# Interface replacements in an antibody Fv against a Bacillaceae MPN domain-containing protein

Target sequence: MKNDALNIPLSVYNEMVQHGLEELPYEACGILSGREKQVSTLWKLQNEKRARNSYFVSAQTVSAVLDEINGNGEKPIAIYHTHPTAKAAPSQIDIDCHPHSSIYMIIISYRQKIPVARCFFILEKSFRELLLKIE

Starting Fv: VH: QVQLQQSGPELVKPGASVKMSCKASGYTFTDYRMGWVKQRTGQGLEWIGEILPDDGDTYYNEKFKDKATLTADKSSNTAYMQLSSLTSEDSAVYFCARIDIDLVGSFDYWGQGTTVTVSS VL: DIELTQSPASLSASVGETVTITCRASGNILNFLAWYQQKQGKSPQLLVYKASNLADGVPSRFSGSGSGTQYSLKINSLQPEDFGSYYCQHNLPGYPSTFGGGTKLEIK

Predicted structure:
Amino acid sequence: MKNDALNIPLSVYNEMVQHGLEELPYEACGILSGREKQVSTLWKLQNEKRARNSYFVSAQTVSAVLDEINGNGEKPIAIYHTHPTAKAAPSQIDIDCHPHSSIYMIIISYRQKIPVARCFFILEKSFRELLLKIE
Amino acid sequence: QVQLQQSGPELVKPGASVKMSCKASGYTFTDYRMGWVKQRTGQGLEWIGEILPDDGDTYYNEKFKDKATLTADKSSNTAYMQLSSLTSEDSAVYFCARIDIDLVGSFDYWGQGTTVTVSS
Amino acid sequence: DIELTQSPASLSASVGETVTITCRASGNILNFLAWYQQKQGKSPQLLVYKASNLADGVPSRFSGSGSGTQYSLKINSLQPEDFGSYYCQHNLPGYPSTFGGGTKLEIK
Repeated sequence: MKNDALNIPLSVYNEMVQHGLEELPYEACGILSGREKQVSTLWKLQNEKRARNSYFVSAQTVSAVLDEINGNGEKPIAIYHTHPTAKAAPSQIDIDCHPHSSIYMIIISYRQKIPVARCFFILEKSFRELLLKIE
Repeated sequence: QVQLQQSGPELVKPGASVKMSCKASGYTFTDYRMGWVKQRTGQGLEWIGEILPDDGDTYYNEKFKDKATLTADKSSNTAYMQLSSLTSEDSAVYFCARIDIDLVGSFDYWGQGTTVTVSS
Repeated sequence: DIELTQSPASLSASVGETVTITCRASGNILNFLAWYQQKQGKSPQLLVYKASNLADGVPSRFSGSGSGTQYSLKINSLQPEDFGSYYCQHNLPGYPSTFGGGTKLEIK
């Protein structure tokens, strides 16, 4: 459907990709906030695991960022993380650990020379892809 | 131990094409990109392009986009470069090199080079 | 495209001296810079990755430094085996990779 898309400003998209570049070879992660399907703000998270194939952020850290998002008058829209070497597709662990069905998942892969970003709607045991519209 | 074994020297006529090979061993071929580099006699290094053997995704230096074609055969762990419409400017040594994300995209292992000589 | 300007183009030095080779990028490459050594008639060999990390087996007399657009390779206490050519390369994802013009290090 034409309306099944998550909209992200080019500047926010570039900041997200650059965050992943800066953390290579480790996974990076963060939260995108805004209104409905329109992203406005990126919130970088410190991957406390510093691993190439996984990430961890404490509940205290997540809670603090969610408070800031709410204080900004926004809502969390998506969680992003990076795959240094894997494709831009959810692993089973990504699906199982995803916190809430109303939050989209964005994965940025650096497997190819040109980074590939994809957006997913995560269901209990499955997922479907949404268009990531960069404006 | 990682090895990249390149095909032997080529003596070719102007206007012809040549296809050279780079056979990989000692690692999982589909997990790493393969880069290709040109070096003319007494000159520096030029990046030609890269291929991801897993899906055949390629990315070329604009200078070489109409000159070089990169392919890979997963069943034989071999990467290939074809050069077309050869001229004397194509006389060079051509290297393949493995690209490792753990070394942040650096070329960590190199083949021995294939010498191409274009003569009338 | 991001260009690399490497200097000097050639350098003469004696065994035991310390030398520095520089590489300037036309844009920020986020430390995605590697250094290679090439001895005459041989393939290049990786010395440094991500600006400052030594590749396995590289002697500690080699060191890389820099950030943003300015990078250097330093060779302390030159040994006879260090003479040859040196190249910087950027490999920033999303951009074509490029090599510096090279530095030929010769014995004085």

The site on the MPN domain-containing protein combined helical residues, including Gln18 and Leu21, with several loop residues. The starting heavy chain met target Arg52, Thr85, Lys87 and the stretch from Arg111 to Ile114. The light chain covered target Gln18, Leu21, Leu24, Lys113 and Pro115.

Residues are numbered sequentially along each chain, and those of the binder are marked heavy or light. All structures and outcomes described here were computed, and none was measured experimentally.

## 1. Light positions 30 and 91

With light p.Leu30Ser and p.Asn91Ser, the design underperformed the starting Fv in silico. In CDR-L1, Leu30 had rested against target Gln18 and Leu21, whereas serine only hydrogen-bonded to Gln18. Light position 91 stayed at the fringe of target Lys113, and heavy Tyr59 lost target Ile114. Reduced nonpolar contact was a plausible cause, although neither replacement was tested alone.

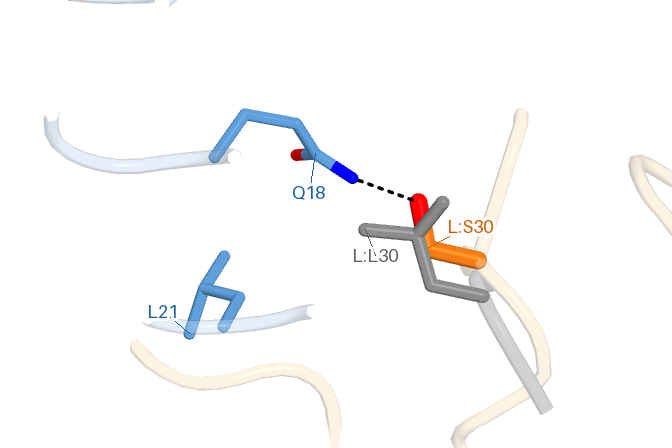
Light p.Leu30Ser is shown with the old side chain in gray, the new one in orange, and target Gln18 and Leu21 in blue. Here and below, any dashes link polar atoms that lie close in one sampled model; the text follows the consensus of the predictions, so the two can differ.

## 2. Heavy positions 101 and 102

Heavy p.Ile101Thr and p.Asp102Asn left computed performance about unchanged, so the start remained the running best. In CDR-H3, threonine kept isoleucine's contact with target Thr85. Asparagine still lay against target Arg52 but, being neutral, gave up the salt bridge, which suggested that this charge pair was dispensable here.

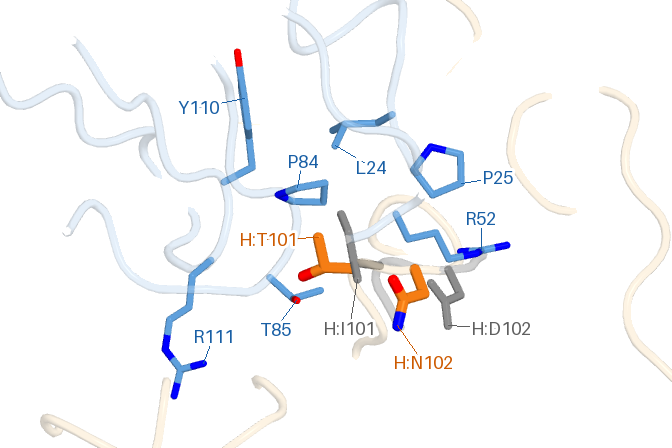
Heavy p.Ile101Thr and p.Asp102Asn appear among target residues including Arg52, Pro84 and Thr85.

## 3. Heavy positions 57 and 59

The design carrying heavy p.Asp57Phe and p.Tyr59Arg greatly underperformed in silico. In CDR-H2, Asp57 had contacted target Gln112, and Tyr59 had covered target Lys113 and Ile114. The variant could not be placed reliably on the target. Crowding by phenylalanine, or repulsion between arginine and target Lys113, therefore remained conjecture.

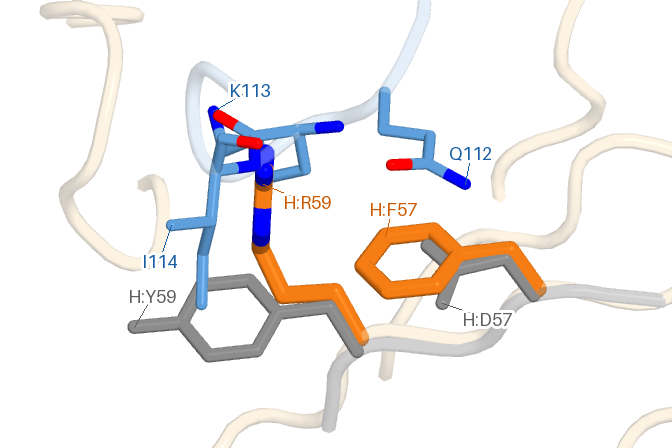
Heavy p.Asp57Phe and p.Tyr59Arg are overlaid on the earlier design's pose beside target Gln112, Lys113 and Ile114.

## 4. Heavy positions 33 and 57

In silico, the combination of heavy p.Arg33Gly and p.Asp57Ser underperformed the running best. Arg33 in CDR-H1 had hydrogen-bonded to the backbone of target Arg111, while glycine made no lasting contact. Serine only grazed target Gln112, where aspartate had packed. Both smaller residues thus withdrew from the same loop, and either could have contributed.

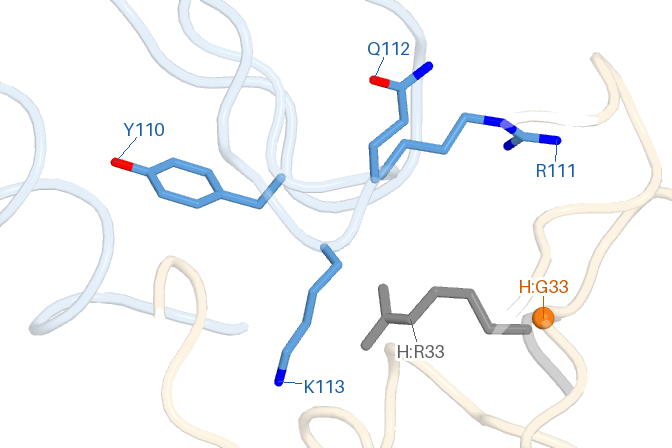
Heavy p.Arg33Gly is drawn with target Tyr110 through Lys113.

## 5. Light positions 32 and 97

Light p.Phe32Tyr with p.Ser97Asp roughly matched the running best in silico and was not retained. Tyrosine kept the ring contact with target Leu21 and added a hydrogen bond to its backbone, but lost target Leu24. Aspartate turned a marginal contact with target Lys113 into a salt bridge. The new polar bonds may have done little more than repay the cost of displacing water.

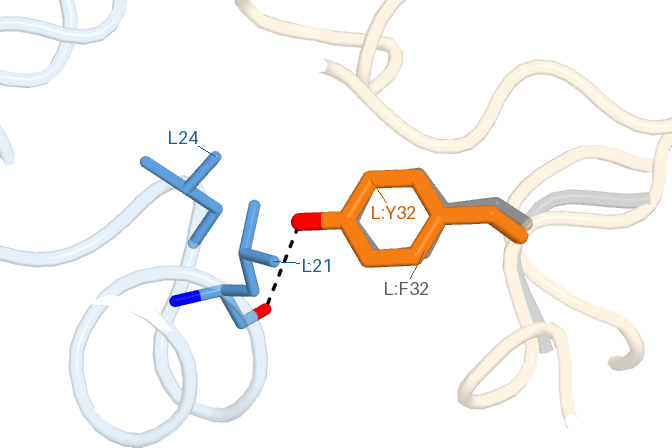
Light p.Phe32Tyr is shown beside target Leu21 and Leu24.

## 6. Light position 91

The single replacement light p.Asn91Arg underperformed by a wide margin in silico. Asn91 in CDR-L3 had only brushed target Lys113, and the variant yielded no dependable model of the complex. A long, positive side chain probably fitted poorly near that lysine, through bulk, charge or both.

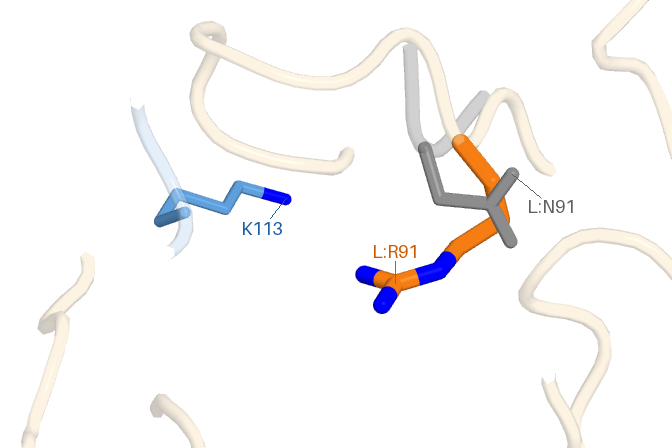
Light p.Asn91Arg appears with target Lys113.

## 7. Heavy positions 33 and 52

Heavy p.Arg33Glu and p.Leu52Glu together produced a design that severely underperformed in silico. The original arginine had bonded to the backbone of target Arg111, and the leucine had packed against that residue. No trustworthy pose emerged to explain the result. Although glutamate can pair with arginine, it cannot normally donate a hydrogen bond to a backbone carbonyl and offers less nonpolar surface than leucine.

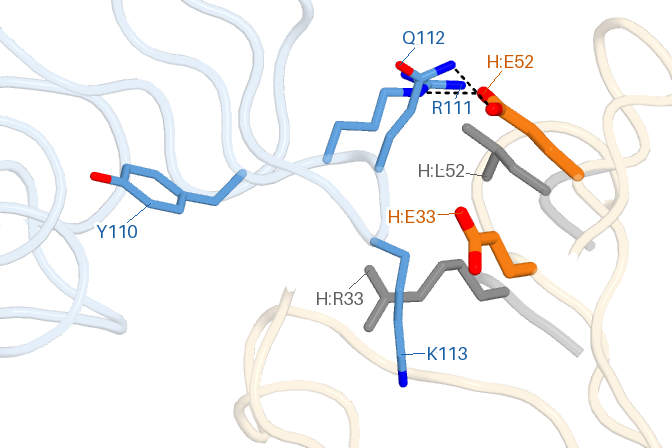
Heavy p.Arg33Glu and p.Leu52Glu are shown with target Tyr110 through Lys113.

## 8. Heavy position 50

After heavy p.Glu50Asp, the Fv underperformed the running best in silico. The shorter CDR-H2 acid formed a salt bridge with target Lys113 in place of packing, and heavy Asp57 gained a hydrogen bond to that lysine's backbone. However, hydrogen bonds from heavy Arg33 to target Arg111 and from the light Tyr95 backbone to target Lys113 disappeared, as did light Pro93's contact with target Pro115. These losses apparently outweighed the gains.

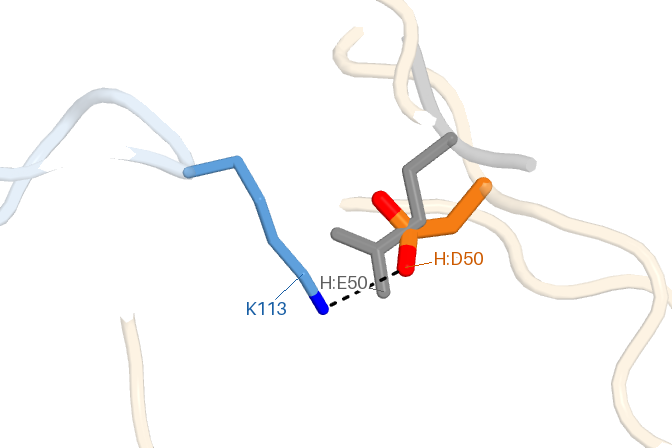
Heavy p.Glu50Asp is drawn next to target Lys113.

## 9. Heavy position 59

Heavy p.Tyr59Leu underperformed in silico, leaving the start as the running best. Tyrosine had spanned target Lys113 and Ile114, but leucine reached only Lys113. The light Tyr95 backbone also lost its hydrogen bond to that lysine, suggesting that the branched side chain disturbed the neighboring fit.

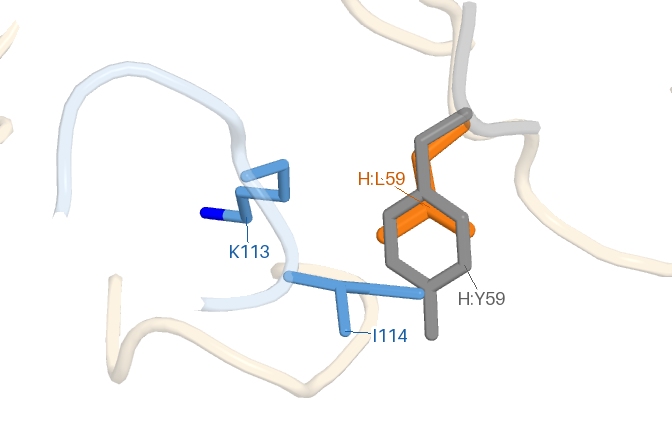
Heavy p.Tyr59Leu is shown against target Lys113 and Ile114.

## 10. Heavy position 33 and light position 94

Pairing heavy p.Arg33Tyr with light p.Gly94Lys gave a design that substantially underperformed in silico. Tyrosine exchanged the bond to target Arg111 for contact with target Gln112 and Lys113, including a hydrogen bond to the latter's backbone. The new lysine preserved glycine's backbone bond to target Lys113 and reached target Pro115. Meanwhile, heavy Glu50 lost target Lys113 and heavy Leu52 lost target Arg111. Retreat from Arg111 may have been costly, but the replacements were not separated.

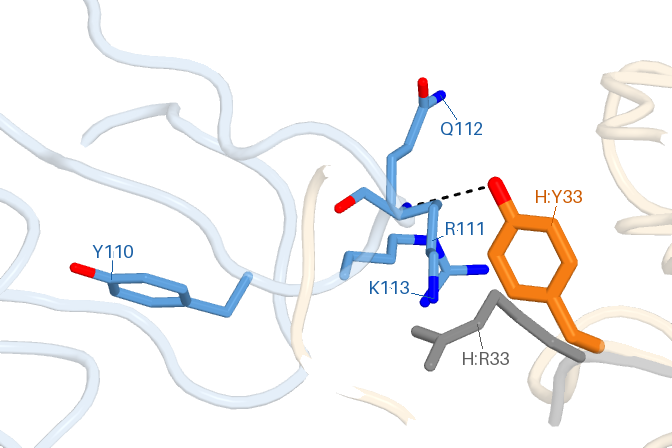
Heavy p.Arg33Tyr appears alongside target Tyr110 through Lys113.

## 11. Heavy position 59

With heavy p.Tyr59Ala, computed performance was about level with the running best, which stayed in place. Alanine contacted target Lys113 but no longer Ile114. Heavy Asp57 gained a hydrogen bond to the target Lys113 backbone, perhaps offsetting the one heavy Arg33 lost to target Arg111. Because alanine was tolerated, losing Ile114 could not by itself explain the leucine result.

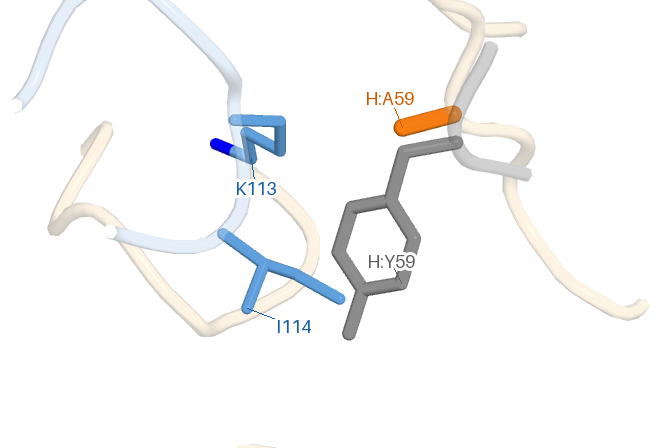
Heavy p.Tyr59Ala is drawn with target Lys113 and Ile114.

## 12. Heavy positions 55 and 57

Heavy p.Asp55Ala and p.Asp57Thr made no appreciable difference in silico and were not carried forward. Alanine dropped the hydrogen bond to target Gln112, while threonine maintained packing against that residue. Neither CDR-H2 acid seemed essential in this background.

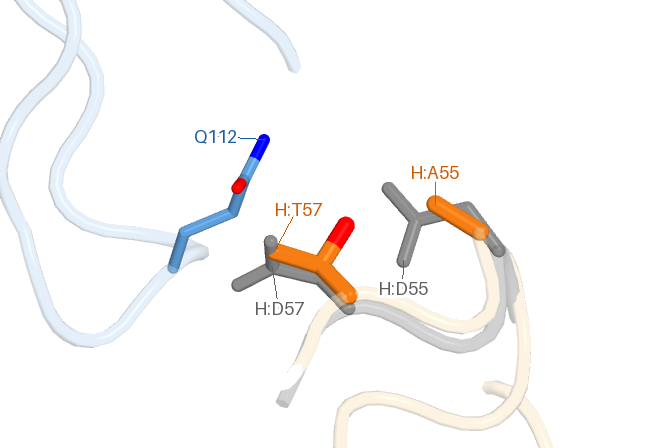
Heavy p.Asp55Ala and p.Asp57Thr are shown near target Gln112.

## 13. Heavy position 33

The design with heavy p.Arg33Lys outperformed the start in silico and became the running best. Lysine retained the positive charge and the hydrogen bond to the target Arg111 backbone. Heavy Asp55 switched from its bond with target Gln112 to a salt bridge with Arg111. This closer engagement of the arginine may have outweighed the packing lost between heavy Glu50 and target Lys113, and between light Pro93 and target Pro115.

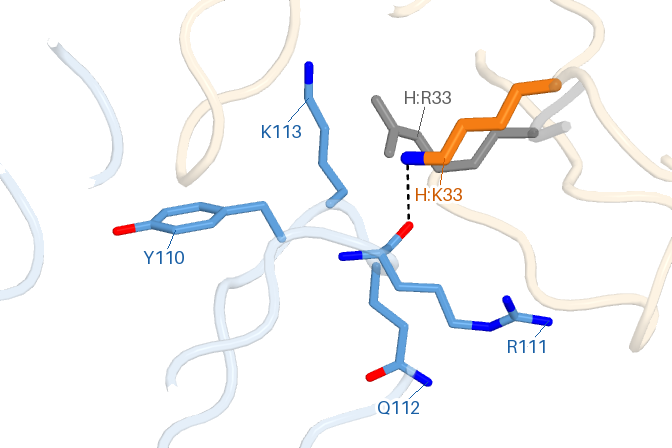
Heavy p.Arg33Lys is pictured with target Tyr110 through Lys113.

## 14. Heavy position 104 and light position 92

Once heavy p.Val104Leu and light p.Leu92Ile were added, the design outperformed the running best in silico, and both were kept. Previously marginal contacts became packing, with heavy Leu104 against target Leu24 and light Ile92 against target Leu21. Heavy Ile101 also reached target Pro84, light Pro93 reached target Tyr110, and light Asn91 hydrogen-bonded to target Lys113. A better nonpolar fit was the likely benefit of the pair.

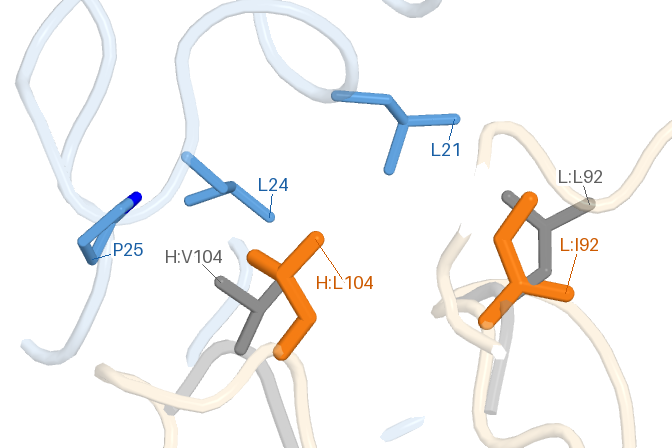
Heavy p.Val104Leu and light p.Leu92Ile appear with target Leu21, Leu24 and Pro25.

## 15. Heavy position 55

Heavy p.Asp55Leu underperformed design 14 in silico and was discarded. Leucine scarcely reached target Arg111 and could not reproduce aspartate's salt bridge. Alanine had been tolerated here in design 12, before that bridge existed, so the acid's value probably depended on the surrounding sequence.

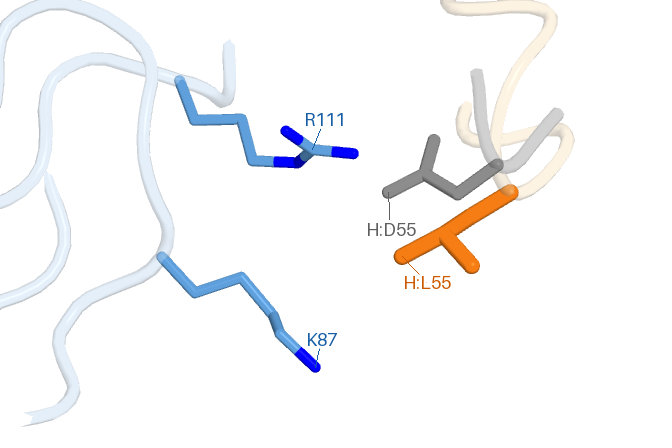
Heavy p.Asp55Leu is shown with target Lys87 and Arg111.

## 16. Heavy position 105 and light position 97

In silico, heavy p.Gly105Leu with light p.Ser97Gly outperformed design 14 and became the running best. Heavy position 105 had no stable target contact before or after, and light position 97 still only skimmed target Lys113. Elsewhere, light Asn91 gained a backbone hydrogen bond to that lysine, and light Pro93 recovered target Pro115. Direct contacts did not explain the gain, which may have reflected altered loop shape.

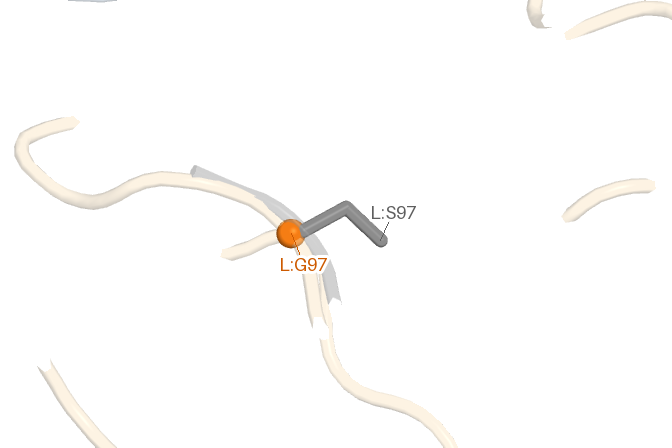
Light p.Ser97Gly is shown with no target residue near enough to be drawn.

## The resulting Fv and the target's preferences

Design 16 was the best overall and greatly outperformed the start in silico. It carried heavy p.Arg33Lys, p.Val104Leu and p.Gly105Leu, with light p.Leu92Ile and p.Ser97Gly.

Final Fv: VH: QVQLQQSGPELVKPGASVKMSCKASGYTFTDYKMGWVKQRTGQGLEWIGEILPDDGDTYYNEKFKDKATLTADKSSNTAYMQLSSLTSEDSAVYFCARIDIDLLLSFDYWGQGTTVTVSS VL: DIELTQSPASLSASVGETVTITCRASGNILNFLAWYQQKQGKSPQLLVYKASNLADGVPSRFSGSGSGTQYSLKINSLQPEDFGSYYCQHNIPGYPGTFGGGTKLEIK

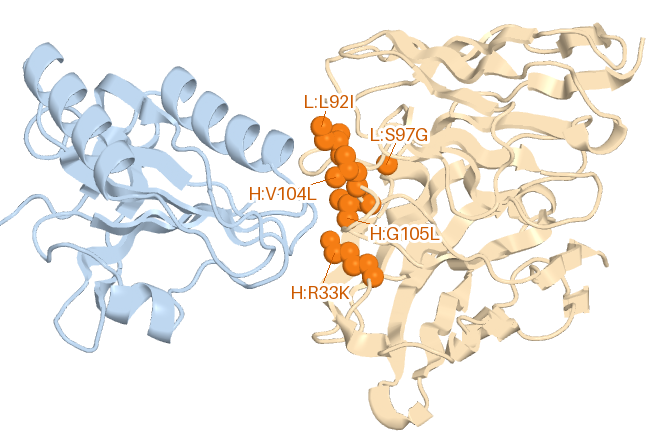
The whole complex is shown with the target in pale blue, the binder in pale orange, and side chains that differ from the start as orange spheres.

Around target Arg111, the predictions favored a positive hydrogen-bond donor at heavy 33, preferably lysine, accompanied by nonpolar heavy Leu52 and acidic heavy Asp54 and Asp55. Target Lys113 was held by the backbones of light Asn91, Ile92, Gly94 and Tyr95 and by the small polar side chain of Asn91. Heavy Tyr59 packed alongside, although alanine was tolerated there.

Elsewhere, the predictions favored close-fitting nonpolar side chains: light Leu30, Phe32, Ile92 and Pro93 around target Leu21, heavy Leu104 on target Leu24, and heavy Ile101 on target Pro84 and Thr85.

They disfavored arginine at light 91, aspartate at heavy 50, and leucine at heavy 55 or 59. Paired replacements also cautioned, less conclusively, against glycine, glutamate or tyrosine at heavy 33, arginine at heavy 59, lysine at light 94 and serine at light 30. New salt bridges to target Lys113 brought no computed advantage, whereas the favored designs preserved backbone hydrogen bonds and refined the surrounding fit.